Nanobody variants against acylphosphatase

The target is an acylphosphatase from Pseudomonadota: MIEEVVVHLIVHGRVQGVGYRAFVEREATRRDLQGWVRNCADGTVEALLTGNAAVVEDMIAACRRGPFGARVDAIERAPGHASALKDRRPGQAFSVLPTI

The starting nanobody, numbered sequentially along its chain: EVQLVESGGGLVQPGGSLRLSCAASGFTISSYYMHWVRQAPGKGLEWIGRISRSGDTLYAPSLKSLVTISRDNSKNTLYLQMNSLRAEDTATYYCVRRNLGGMHIEDPHWGQGTTVTVSS

The two are predicted to dock like this:
């Protein structure tokens, strides 16, 4: 039985200024996942991923590797809420949001 | 109004220990993920670790054996215990509130910071 999930991530490490958001957008789009990614002022990258549970787990593994130049120290995850998908840009399945 | 006020910084000798506090007001500390982050002079932000709503801790791999995060819910206060301090631990230390898994996106809430100087 295949299940859809919503997962909320906070990524810690040297993950800003290294192409991490573009990496996340590309890898999520490749997997037909919905959601968003943004930089936060505390130095983290925050993401919401929605889609097939197994595909989301594969996406999280990709986030742990990250693009060349990134160092991922930890990924915090929790069940997310579908209401947070409303923060995407109109007409986009997956959005890069402004830095907060 | 959400406020986070760090204290306990100061001058300490290498090898010493120091306990930082973060007094929270305007919210219940155990309802959020609470983090410690530091910034050395001229450097970027470095995440130290966090305590979850349920009290589970997670630390940056390089600091795991040197630091302990705890909280006292009755005082609404977050703590950072640092041991075996080194010159590279010289930084401004901030507590940060995050709402991981919350119903809505929230910006991180920052304290003002407290400065630790490790010098002989």
């Amino acid at each position: 039985m295949i299940e859809e999930v919503v997962v909320h991530l906070i990524v810690h490490g040297r993950v800003q200024g290294v192409g991490y958001r573009a990496f996340v957008e590309r890898e999520a789009t490749r997997r037909d996942l919905q959601g968003w990614v943004r930089n936060c002022a505390d130095g983290t990258v925050e993401a919401l991923l929605t889609g097939n549970a197994a595909v989301v787990e594969d996406m999280i593994a990709a986030c742990r590797r990250g693009p060349f130049g990134a160092r991922v120290d930890a990924i915090e995850r929790a069940p997310g809420h579908a209401s947070a998908l409303k923060d995407r840009r109109p007409g986009q399945a997956f959005s890069v949001l402004p830095t907060i | 109004e959400v406020q986070l006020v760090e204290s306990g910084g100061g001058l300490v000798q290498p090898g010493g220990s120091l306990r930082l506090s973060c007094a929270a007001s305007g919210f219940t500390i155990s309802s959020y993920y609470m983090h410690w982050v530091r910034q050395a002079p001229g450097k970027g932000l470095e995440w130290i670790g966090r305590i979850s709503r349920s009290g589970d801790t997670l630390y940056a791999p390089s600091l795991k054996s040197l630091v302990t995060i705890s909280r006292d819910n009755s005082k609404n206060t977050l703590y950072l215990q640092m041991n075996s301090l080194r010159a590279e631990d010289t930084a401004t230390y901030y507590c940060v509130r995050r709402n991981l898994g919350g119903m809505h996106i929230e910006d991180p809430h920052w304290g003002q910071g407290t400065t630790v100087t490790v010098s002989s």

Every structure and outcome here is a computed prediction, and none comes from a measurement.

1. In the binder's CDR3 loop, M103 rests against target H81 and makes a backbone hydrogen bond to target S83. Is M to P at position 103 predicted to weaken or strengthen the grip? It weakens it, and the variant cannot be placed reliably on the target. Proline may restrict the loop's shape unfavorably in this particular sequence. The starting nanobody remains the working design.

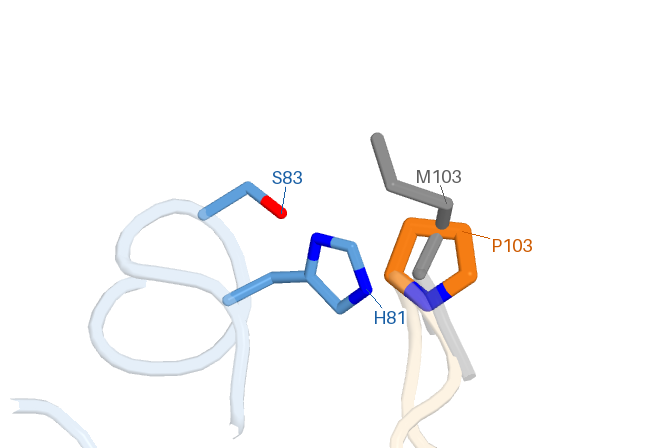
M to P at position 103 is shown near target H81 and S83, with the old side chain gray, the new one orange and target residues blue. Throughout, dashed lines are the polar contacts of just the one model drawn; only those that persist from model to model count as bonds in the text.

2. Binder H35, in CDR1, only grazes target H12 and E76. Would you agree that H to I at position 35 makes a better binder? Disagree; predicted binding is far worse, with no dependable bound arrangement. Such faint contacts hardly explain the loss, so histidine may be supporting neighboring binder side chains.

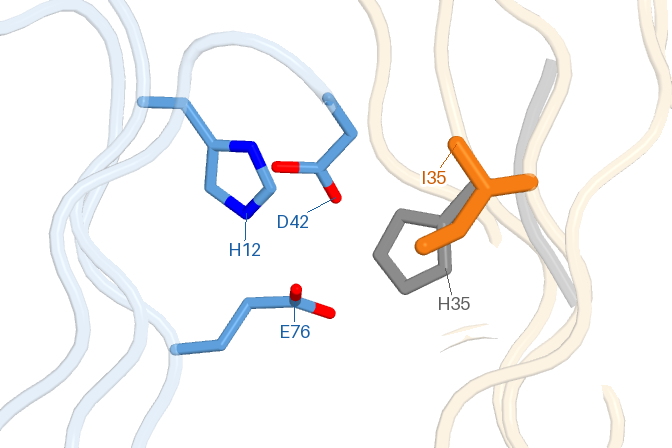
H to I at position 35 is shown with target H12, D42 and E76.

3. Binder V96, at the base of CDR3, lies just within reach of target D42. After V to I at position 96, does the binder attach better? Yes, it is predicted to. I96 still only brushes D42, so the contacts leave the gain unexplained, though the extra carbon may help seat the loop. This variant becomes the working design.

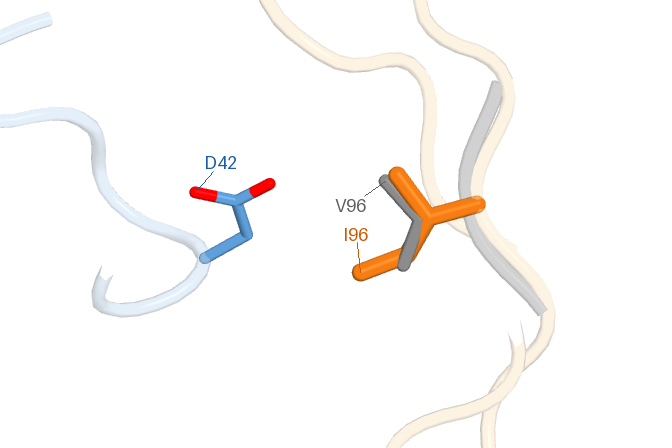
V to I at position 96 is shown with target D42.

4. With I96 in place, binder M103 still meets target H81 and S83. Does M to P at position 103 weaken or strengthen the grip in this setting? Neither; the computed grip is essentially unchanged. P103 keeps both the packing on H81 and the backbone hydrogen bond to S83. Tolerance of proline seems to depend on the surrounding sequence, and the working design keeps methionine.

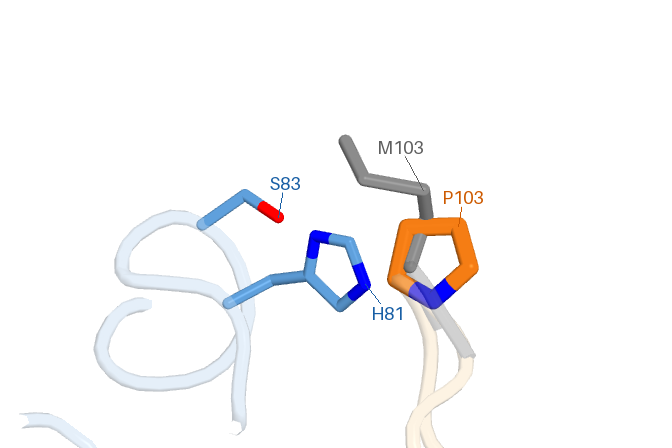
M to P at position 103 is shown with target H81 and S83.

5. Binder R50, in CDR2, lies against target E76 and forms a salt bridge with it. Suppose someone claims that R to L at position 50 improves binding: do you agree? Disagree; the variant is expected to bind far worse, and no convincing complex emerges. Leucine offers neither a charge nor a side-chain hydrogen bond, which probably leaves the target's carboxylate without a partner.

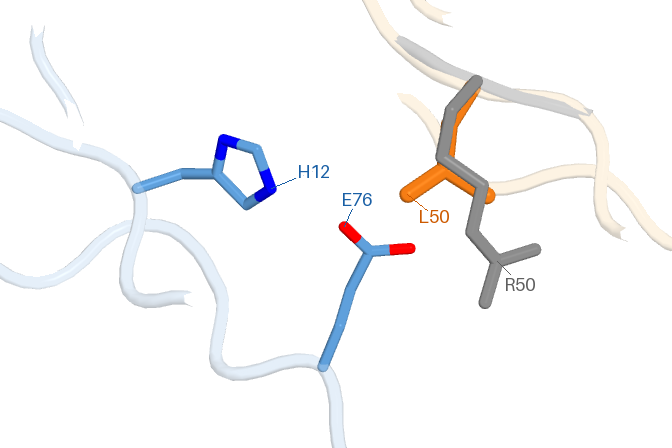
R to L at position 50 is laid onto the earlier design's pose, beside target H12 and E76.

6. Binder D107, in CDR3, leans on target I100, while its starting salt bridge to target R38 is absent from the working design. Does the binder attach better after D to R at position 107? Yes, modelled attachment improves, and R107 is carried forward. It keeps the I100 contact, binder W47 gains packing on target D73, and binder I96 settles against target D42. Binder E106 loses its backbone hydrogen bond to target R38, but binder R98 is no longer close to that residue's like charge. The benefit may come from these shifts across the interface, since R107 forms no salt bridge with the target.

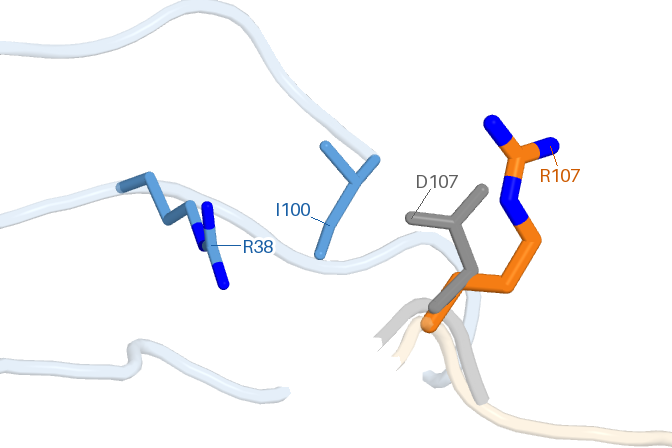
D to R at position 107 is shown with target R38 and I100.

7. In CDR3, binder L100 nestles among target H8, I10, E76, R77 and A78, while binder G102 skims target H81. Do L to W at position 100 and G to E at position 102 together weaken or strengthen the grip? They greatly weaken the predicted grip, leaving the binder's placement uncertain. Tryptophan may be too bulky, or glutamate may crowd the loop; their effects cannot be separated here.

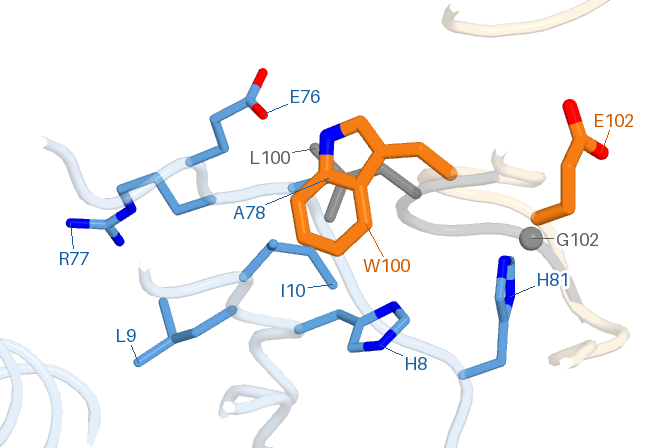
L to W at position 100 and G to E at position 102 are shown with target H8, I10, E76, A78 and H81.

8. Binder R50 still packs against target E76 and pairs with its charge. Is it fair to claim that R to N at position 50 gives a better binder? No, it is predicted to bind worse. N50 hydrogen-bonds to E76, but the salt bridge is gone, as is the packing of binder I96 on target D42. A neutral polar group seems to replace part of what arginine supplies, which leucine cannot do.

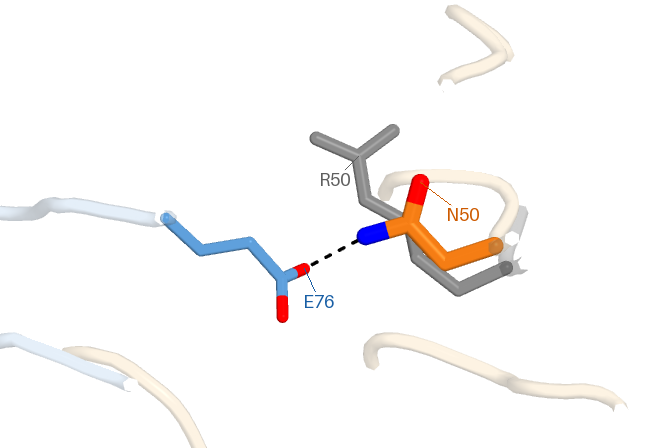
R to N at position 50 is shown with target E76.

9. Binder R98, in CDR3, forms salt bridges with target D42 and E46, hydrogen-bonds to target T44 and lies against target I10. After R to F at position 98, does the binder attach better? No, computed attachment is far poorer, with no trustworthy bound position. A phenyl ring could cover I10, but it cannot satisfy the acidic and hydroxyl groups nearby, which likely accounts for the loss.

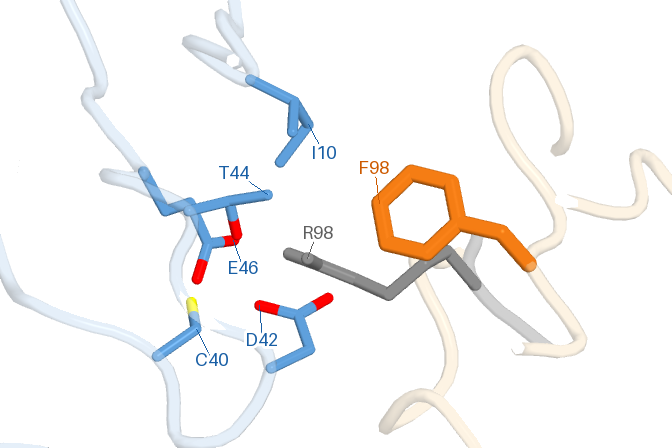
R to F at position 98 is shown with target I10, D42, T44 and E46.

10. Binder R107 rests on target I100. Does R to M at position 107 loosen or tighten the hold? It loosens the predicted hold. M107 still covers I100, but neighboring binder P108 loses its packing on target C40. Aspartate, arginine and methionine all reach I100, so arginine's advantage may lie in how it positions this stretch of the loop.

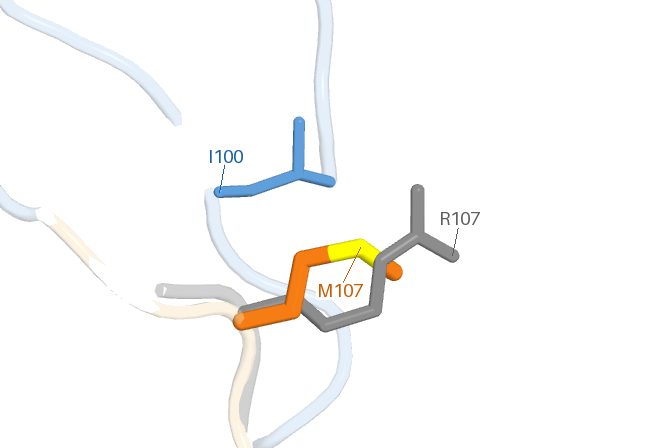
R to M at position 107 is shown with target I100.

11. Binder G101, in CDR3, makes a backbone hydrogen bond to target H8, and binder M103 touches target H81. Would you agree that G to T at position 101 with M to H at position 103 improves binding? Disagree; modelled binding is far worse, and the complex is poorly defined. A branched side chain may not fit where glycine sits, although this pair does not isolate either replacement.

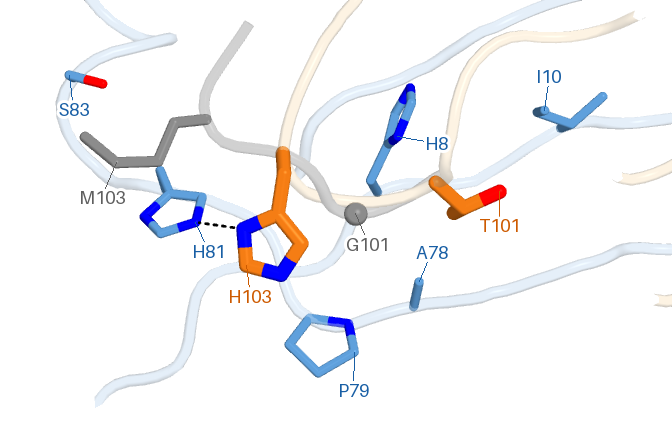
G to T at position 101 and M to H at position 103 are shown with target H8, A78, P79, H81 and S83.

12. Binder L100 covers the target strand surface formed by H8, I10, E76, R77 and A78. Is attachment better after L to T at position 100? No, it is expected to be much weaker. T100 only grazes H8, I10 and A78, and binder W47, I96 and P108 lose packing on target D73, D42 and C40, respectively. The shorter, more polar side chain probably underfills the site and lets the wider interface loosen.

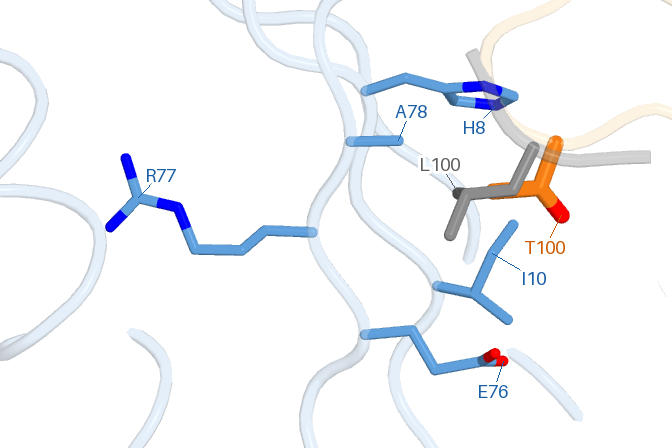
L to T at position 100 is shown with target H8, I10, E76, R77 and A78.

13. The working design retains L100 on that same target patch. Does L to Y at position 100 weaken or strengthen the grip? It sharply weakens the computed grip. Y100 packs against target I10 and E76 and hydrogen-bonds to E76, but gives up packing on H8, R77 and A78. Binder R98 also comes away from target I10, and binder P108 from target C40. The new hydrogen bond apparently cannot repay the poorer fit of a long, flat side chain.

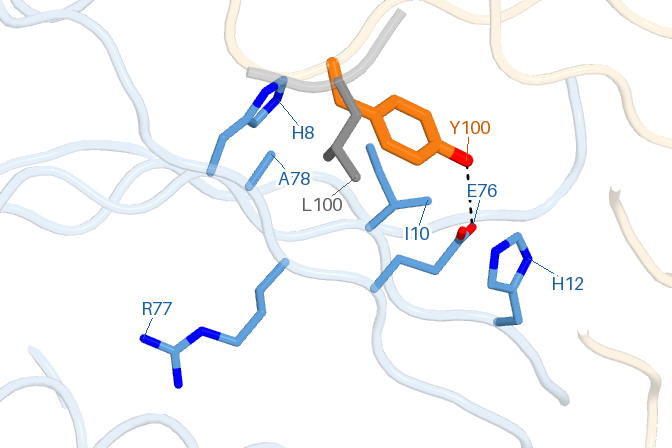
L to Y at position 100 is shown with target H8, I10, H12, E76, R77 and A78.

14. Binder R98 engages target I10, D42, T44 and E46. Does the claim hold that R to Y at position 98 makes a better binder? It does not; predicted binding is far worse, and no bound orientation is reliable. Tyrosine adds a hydroxyl that phenylalanine lacks, yet both fare badly, suggesting that the site needs arginine's charge and spread of hydrogen-bond donors.

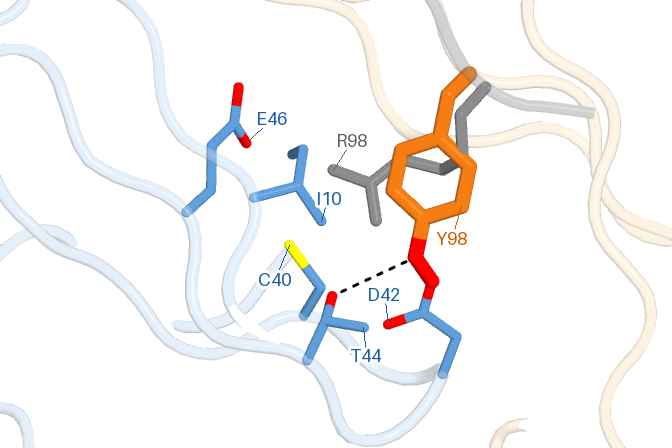
R to Y at position 98 is shown with target I10, D42, T44 and E46.

15. Binder R98 pairs with target D42 and E46, and shares target I10 with binder L100, which also spans target H8 and E76 through A78. Does the binder attach better with R to E at position 98 and L to Y at position 100? No, it is modelled to attach far less well, without a credible placement. Glutamate probably repels the target's acids, but Y100 is already very damaging alone, so the share due to E98 is unknown.

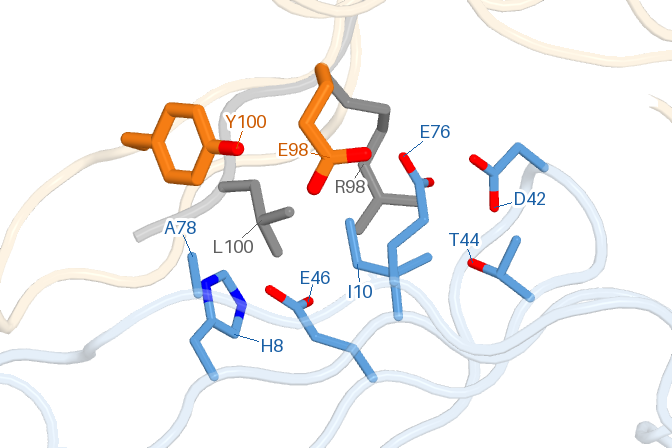
R to E at position 98 and L to Y at position 100 are laid onto the earlier design's pose, near target H8, I10, D42, E46 and E76.

16. Binder G101 approaches target H8 closely enough for a backbone hydrogen bond. Does G to Q at position 101 weaken or strengthen the hold? It greatly weakens the predicted hold, and the bound geometry becomes uncertain. The loop may need a backbone shape that favors glycine, or simply lack room for a side chain. Either reading also fits the variant containing T101.

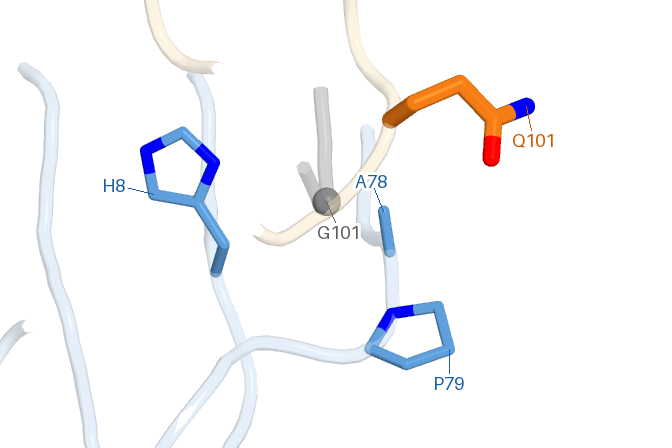
G to Q at position 101 is shown with target H8, A78 and P79.

17. In CDR3, binder N99 lightly brushes target H8 and I10, and binder M103 lies on target H81. Would you agree that N to Q at position 99 with M to E at position 103 gives a better binder? Agree; it is predicted to bind better, and both replacements join the working design. Q99 and E103 keep their predecessors' contacts, while binder G102 gains a backbone-to-backbone hydrogen bond with target P79. A small adjustment of the loop may explain the gain, but neither replacement can be credited alone.

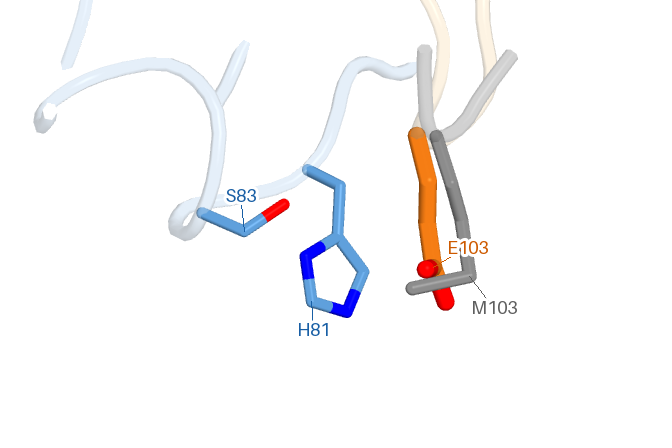
M to E at position 103 is shown with target H81 and S83.

18. Binder Y33, in CDR1, has only marginal contact with target E76, as does binder E106, in CDR3, with target I100. Is attachment better after Y to W at position 33 and E to K at position 106? No, computed attachment is far worse. W33 still just skims E76, and K106 has no lasting target contact. The bond between binder G102 and target P79 disappears, along with the packing of binder R107 on target I100. Either the larger ring or the charge reversal could be displacing CDR3.

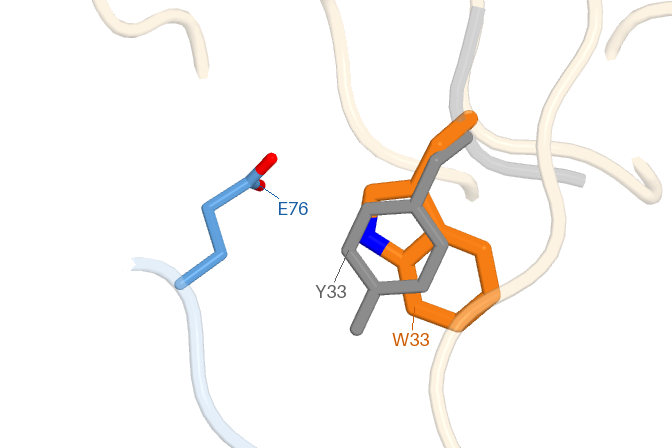
Y to W at position 33 is shown with target E76.

19. Binder L100 continues to sit among target H8, I10, E76, R77 and A78. Does L to F at position 100 weaken or strengthen the grip? It weakens the predicted grip by a wide margin. F100 reaches the same residues, but binder R98 loses its packing on target I10, and binder G101 and G102 lose their backbone hydrogen bonds to target H8 and P79. The ring seems to fit only by pushing its neighbors out of place.

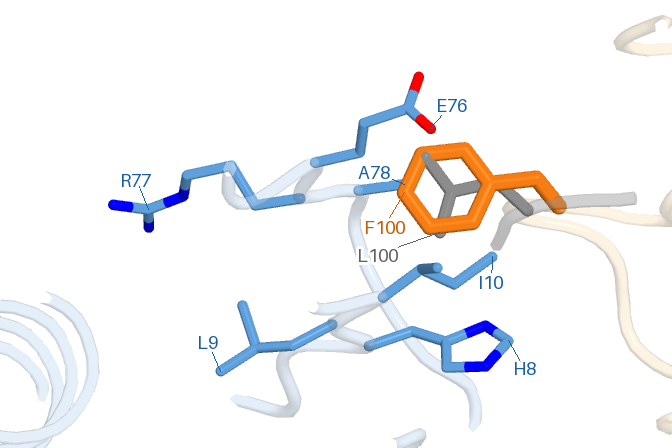
L to F at position 100 is shown with target H8, I10, E76, R77 and A78.

The best design of the series is variant 17, carrying I96, Q99, E103 and R107: EVQLVESGGGLVQPGGSLRLSCAASGFTISSYYMHWVRQAPGKGLEWIGRISRSGDTLYAPSLKSLVTISRDNSKNTLYLQMNSLRAEDTATYYCIRRQLGGEHIERPHWGQGTTVTVSS

It is predicted to bind far better than the starting nanobody, with moderate confidence in the modelled interface.

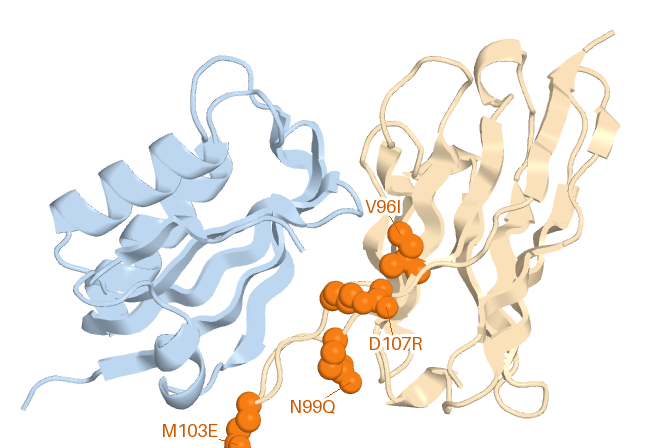
The whole final complex is shown with the target pale blue, the binder pale orange and side chains that differ from the start as orange spheres.

Against this target, the predictions favor a binder anchored by R98, L100 and R50. Arginine at position 98 suits the target's D42, T44 and E46 cluster, and arginine at position 50 pairs with target E76. Position 100 does best with the medium-sized, nonpolar leucine, and position 101 with glycine, in a loop whose backbone bonds to target H8 and P79. Binder L45, W47, P61, I105, P108 and W110 supply surrounding packing, though no variant tests them.

At the margins, the predictions favor binder H35, I96 and R107, and Q99 together with E103. They argue against aromatic rings at positions 98 and 100, threonine at 100, a neutral residue at 50, a side chain at 101, and W33 combined with K106. Even a residue that scarcely meets the target deserves care, since it may hold the main contacts in place.